User: The target is archaeal methylated-DNA--[protein]-cysteine S-methyltransferase.

Target sequence: MNKYPGDNCNTMMDKSEVKTEEDIRRFLADRTEFEKDVYLATYRIPEGKVSTYGRIAKKIGRPNAYRAVGNTLHKNPLHPVVPCHRVVKNDGSFGGDEKRAAERRKQVEDEDVPISNGKVQLCDDILWPSDE

Starting antibody Fv: VH: QLQLQESGPGLVKPSETLTLTCTVSGGSISSSSYKWVWIRQPPGKGLEWIGHIRLLVRTDYNPSLKSRVTVSVDTSKNQFSLKLNSVAATDTALYYCARRESISSDSLRIIWGQGTLVTVSS VL: QSALTQPASVSGSPGQSITISCTGTSSNKAWLLVVSWYQQHPGKAPELMIYKANKRPSGVSDRFSGSKSGNTASLTISGLQAEDEADYYCSSRDAKLGYVFGGGTKLTVL

Reply: Every structure and binding effect described here is computed, not measured.

User: Numbering each chain sequentially, the first candidate combines light p.Asn28Asp and p.Leu33Glu. What happens?

Reply: Light Asn28 grazes target Asp125, and light Leu33 rests on target Pro114 and Gln121. The predicted effect is negative. No reliable binding pose emerges. Added carboxylates may be repelled by this acidic site, though neither change can be blamed alone.

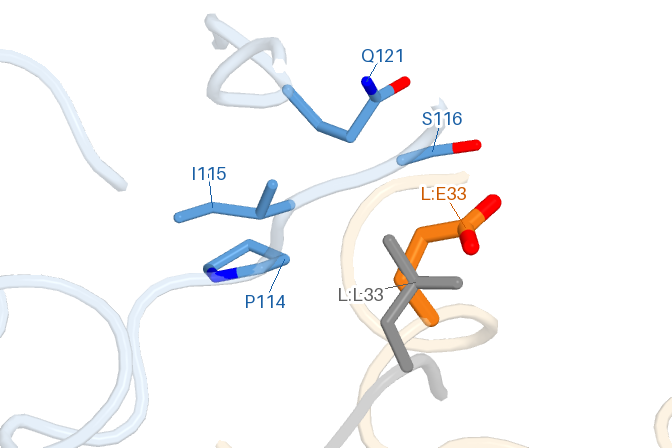
Light p.Leu33Glu beside target Pro114 and Gln121, with the old side chain gray, the new one orange and target residues blue. Only one of the repeated predictions is pictured each time, with dashes for its possible hydrogen bonds; the text follows the consensus of the predictions, so the two can differ.

User: What about heavy p.His52Tyr with light p.Asn28Leu?

Reply: Heavy His52 brushes target Glu47, as light Asn28 does target Asp125. The predicted effect is neutral, so the start remains the running best. The tyrosine is just as loosely engaged with Glu47, and the leucine finds no lasting partner, so neither seems to add anything.

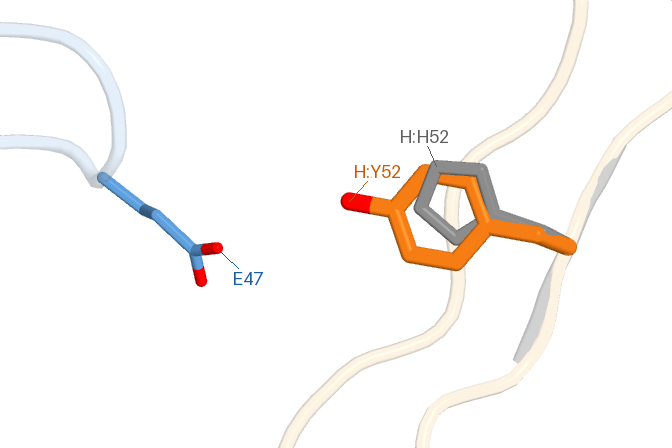
Heavy p.His52Tyr near target Glu47, with the old binder overlaid on the new pose.

User: And heavy p.Arg100Asn?

Reply: This CDR-H3 arginine forms a salt bridge with target Asp112. Replacing it brings a predicted loss. The antibody cannot be placed with confidence, probably because short, neutral asparagine cannot supply the charge pair.

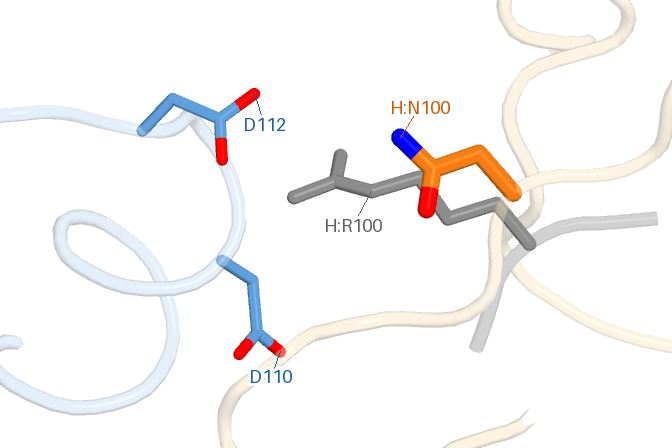
Heavy p.Arg100Asn with target Asp110 and Asp112.

User: How does light p.Ala95Ile fare?

Reply: The alanine, in CDR-L3, lies against target Asp125. The predicted effect is negative. The pose becomes uncertain; a bulky, branched hydrocarbon may fit poorly beside that carboxylate.

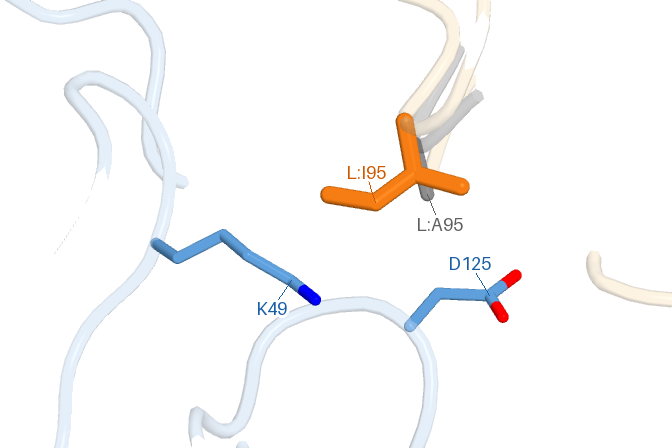
Light p.Ala95Ile with target Lys49 and Asp125.

User: What does light p.Leu97Arg do?

Reply: This CDR-L3 leucine has no stable contact with the target. The change gives a large predicted gain and becomes part of the running best. Arginine has no stable partner either, so contacts do not explain the result. Longer-range attraction to the acidic surface is one possibility.

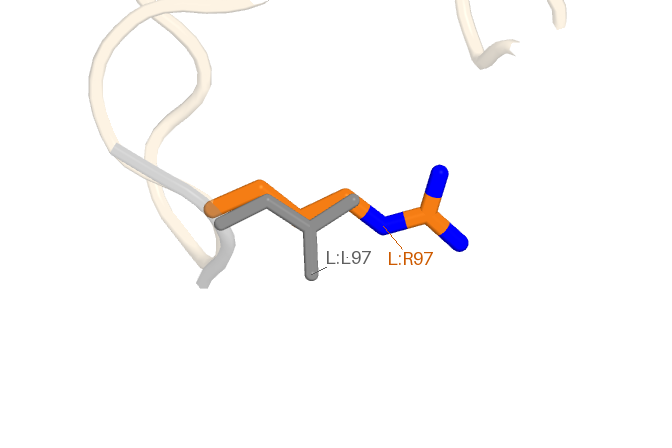
Light p.Leu97Arg, with no target residue near enough to draw.

User: On that background, what about light p.Leu33Met with light p.Arg93Glu?

Reply: Light Leu33 sits against target Pro114 and Gln121. Light Arg93, in CDR-L3, hydrogen-bonds to the backbone of target Glu47 and touches Gly48 and Asp112. The result is a large predicted loss. No dependable pose is found. Reversing a charge between target acids is the likelier cause, but the changes are not tested separately.

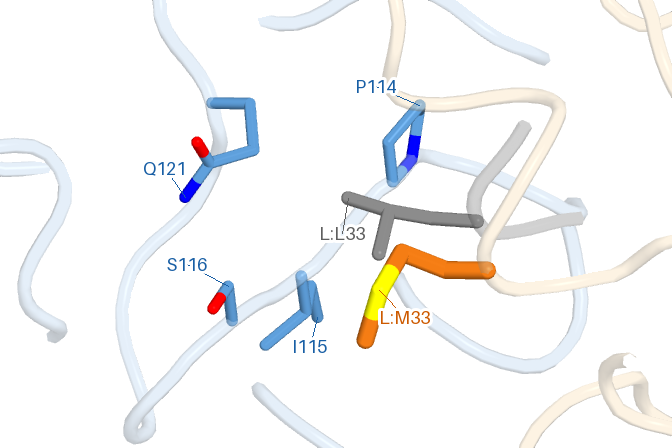
Light p.Leu33Met near target Pro114 and Gln121, with the variant overlaid on the earlier design's pose.

User: And heavy p.Arg54Tyr?

Reply: This CDR-H2 arginine hydrogen-bonds to the backbone of target Asp110. The predicted effect is positive, and the change is kept. Tyrosine only skims target Glu47 and Glu111, but heavy Leu55 now meets target Pro80, and heavy Arg58 bonds to the backbone of target Val81. The benefit may come from how the loop settles.

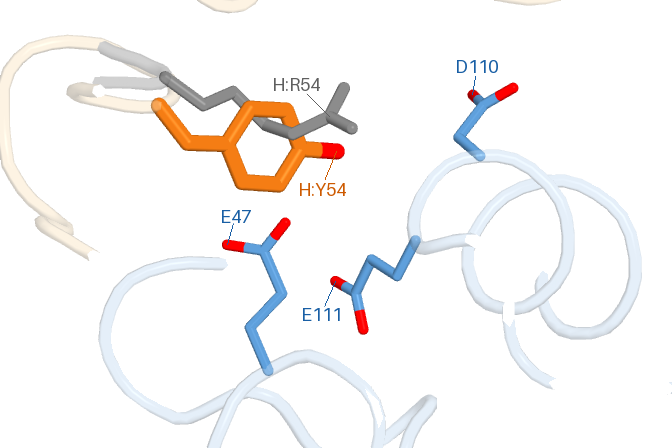
Heavy p.Arg54Tyr with target Glu47, Asp110 and Glu111.

User: What comes of light p.Leu33Ile?

Reply: The CDR-L1 leucine still leans on target Pro114 and Gln121. Predicted binding is essentially unchanged, so leucine stays. Isoleucine keeps both contacts, suggesting that either nonpolar shape suits this patch.

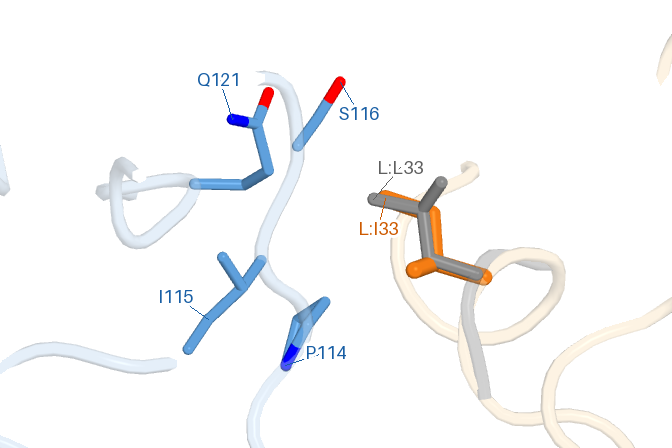
Light p.Leu33Ile with target Pro114 and Gln121.

User: How about heavy p.Tyr54Lys?

Reply: The tyrosine makes glancing contact with target Glu47 and Glu111. This candidate shows a predicted loss. Lysine only just reaches target Asp110 and forms no salt bridge. Since arginine also trails tyrosine, flexible positive side chains seem ill suited here despite the nearby acids.

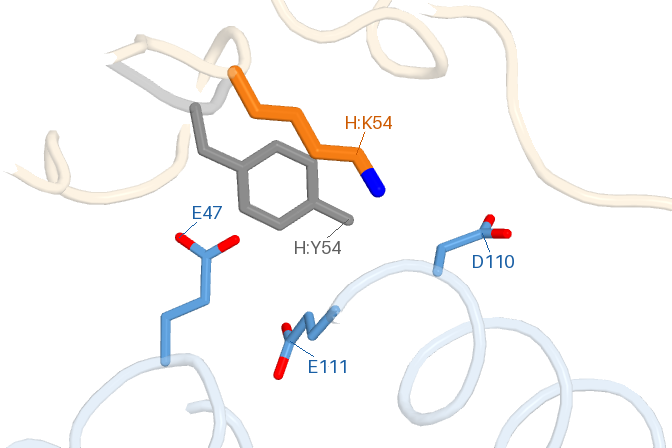
Heavy p.Tyr54Lys with target Glu47, Asp110 and Glu111.

User: What happens with light p.Val34Ile?

Reply: This CDR-L1 valine rests against target Asp112. The predicted effect is negative. Isoleucine keeps that contact, but the heavy chain's contacts shift: its Lys35 gains a salt bridge to target Asp112, while its Arg58 and Ile103 lose hydrogen bonds to target Tyr43 and Asp110, respectively. The extra bulk may disturb how the antibody sits.

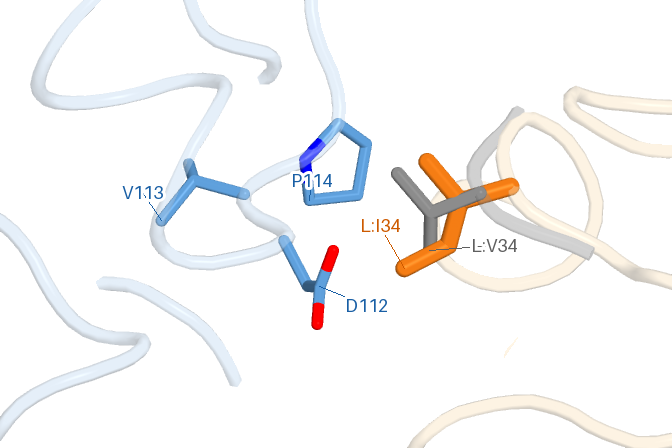
Light p.Val34Ile with target Asp112, Val113 and Pro114.

User: And light p.Val34Leu?

Reply: The starting point is again valine against target Asp112. Here the predicted loss is large. Leucine touches target Val113 and Pro114 as well, yet heavy Ile103 again loses its backbone hydrogen bond to target Asp110. Both larger residues fare worse, which suggests a valine-sized space where more contact does not mean better fit.

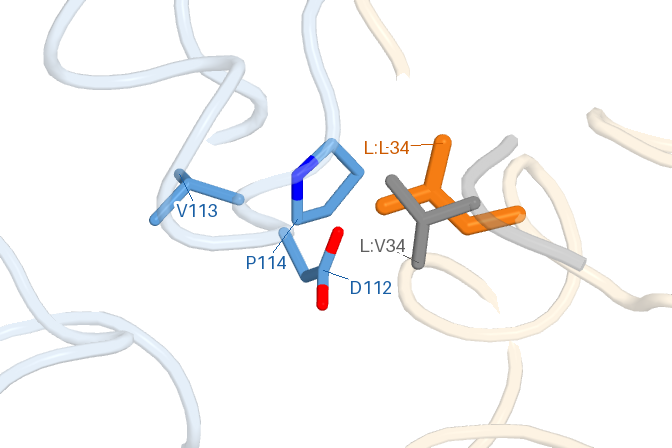
Light p.Val34Leu with target Asp112, Val113 and Pro114.

User: What about heavy p.Arg58His with light p.Ala30Leu?

Reply: Heavy Arg58, in CDR-H2, bonds to the backbones of target Tyr43 and Val81 but lies near the like-charged target Arg86. Light Ala30, in CDR-L1, touches target Pro114. Together the changes give a predicted gain, and both are carried forward.

Histidine bonds to the backbone of target Pro80 and nestles against Pro80, Val81, Pro83 and Arg86. Leucine spans target Pro114, Gln121 and Ile126. Less repulsion and more nonpolar packing could both help, but their contributions cannot be separated.

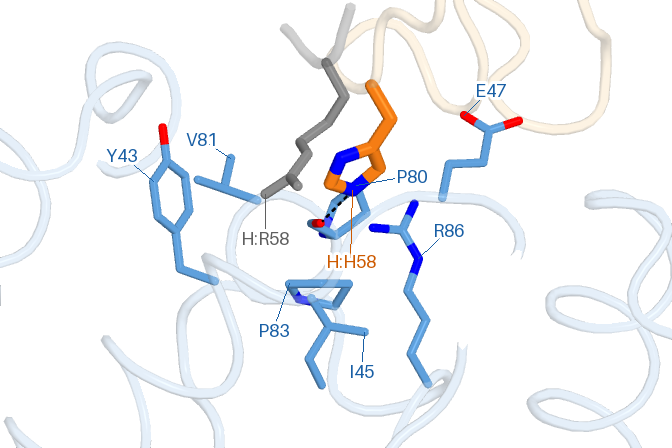
Heavy p.Arg58His with target Tyr43, Pro80, Val81, Pro83 and Arg86.

User: How does heavy p.Tyr54Leu compare?

Reply: In the running best, the tyrosine now hydrogen-bonds to target Asp110 and lies against it and Glu111. The predicted effect is neutral, and tyrosine stays. Leucine keeps only the Glu111 contact, so uncharged bulk may matter more than the hydrogen bond.

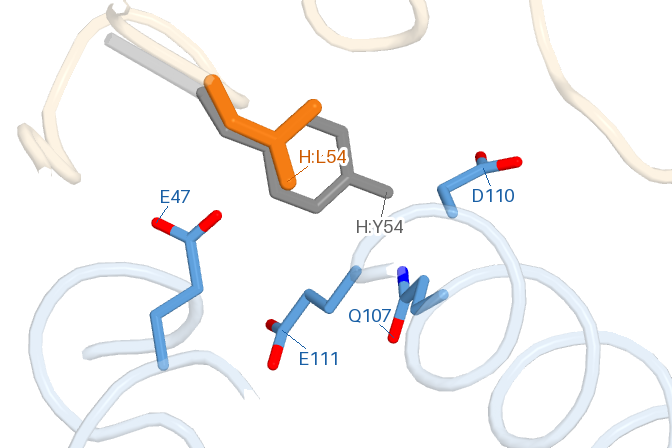
Heavy p.Tyr54Leu with target Asp110 and Glu111.

User: What does heavy p.Arg100Ser do?

Reply: The arginine still pairs with target Asp112. A large predicted loss follows. Serine makes no lasting contact, and light Arg93 comes away from target Gly48. As with asparagine, the missing salt bridge is the likely cause.

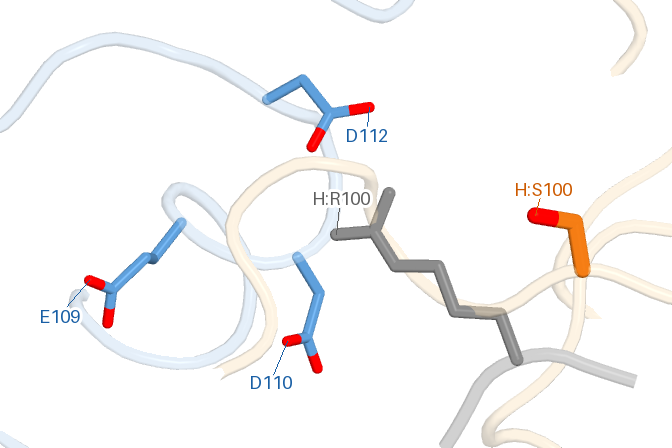
Heavy p.Arg100Ser with target Glu109, Asp110 and Asp112.

User: And heavy p.Leu55Tyr?

Reply: This CDR-H2 leucine sits on target Pro80. There is no clear predicted gain or loss, so leucine remains. Tyrosine keeps Pro80 and adds target His85, while heavy Tyr54 loses its hold on target Asp110. These and other shifts along the loop may cancel out.

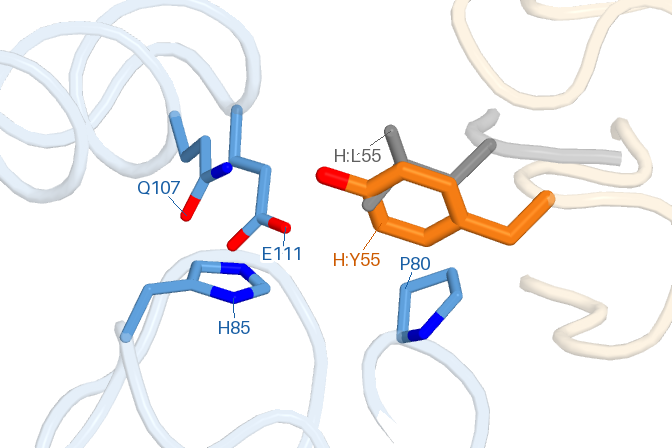
Heavy p.Leu55Tyr with target Pro80 and His85.

User: Which design is best overall?

Reply: It carries heavy p.Arg54Tyr and p.Arg58His with light p.Ala30Leu and p.Leu97Arg. Its predicted gain over the start is large, and its interface is modelled with confidence.

Final sequence: VH: QLQLQESGPGLVKPSETLTLTCTVSGGSISSSSYKWVWIRQPPGKGLEWIGHIYLLVHTDYNPSLKSRVTVSVDTSKNQFSLKLNSVAATDTALYYCARRESISSDSLRIIWGQGTLVTVSS VL: QSALTQPASVSGSPGQSITISCTGTSSNKLWLLVVSWYQQHPGKAPELMIYKANKRPSGVSDRFSGSKSGNTASLTISGLQAEDEADYYCSSRDAKRGYVFGGGTKLTVL

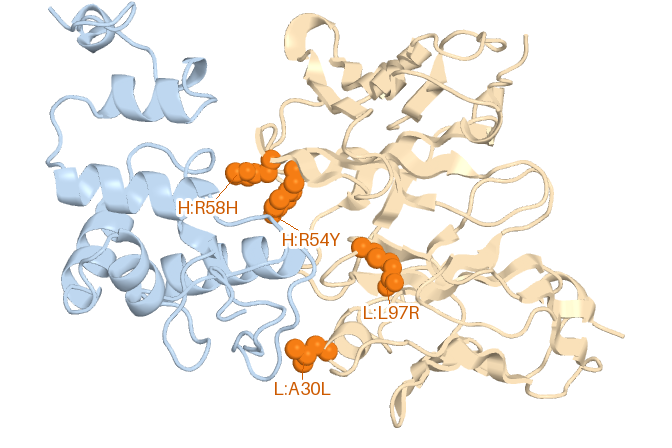
The whole final complex, with the target pale blue, the binder pale orange and side chains that differ from the start as orange spheres.

User: What does this target want from a binder?

Reply: The predictions favor well-placed positive charges against its acidic patch. Heavy Arg100, paired with target Asp112, has the strongest support. Heavy Lys35 bridges to target Glu47 and Asp112, light Lys52 bridges to target Glu109, and light Arg93 bonds to the Glu47 backbone, though no candidate isolates these. Heavy Ser102 and Ile103 add hydrogen bonds to target Asp110, as light Tyr99 does to target Asp112. Arginine is also favored at light 97, without steady contact.

Around those charges, the predictions favor uncharged packing: tyrosine or leucine at heavy 54 and 55, leucine or isoleucine at light 33, and heavy His58 together with light Leu30, against target Pro80 and Pro114 respectively.

They disfavor removing heavy Arg100, placing a positive residue at heavy 54, enlarging light Val34 or Ala95, and combinations that add acids to the light-chain loops.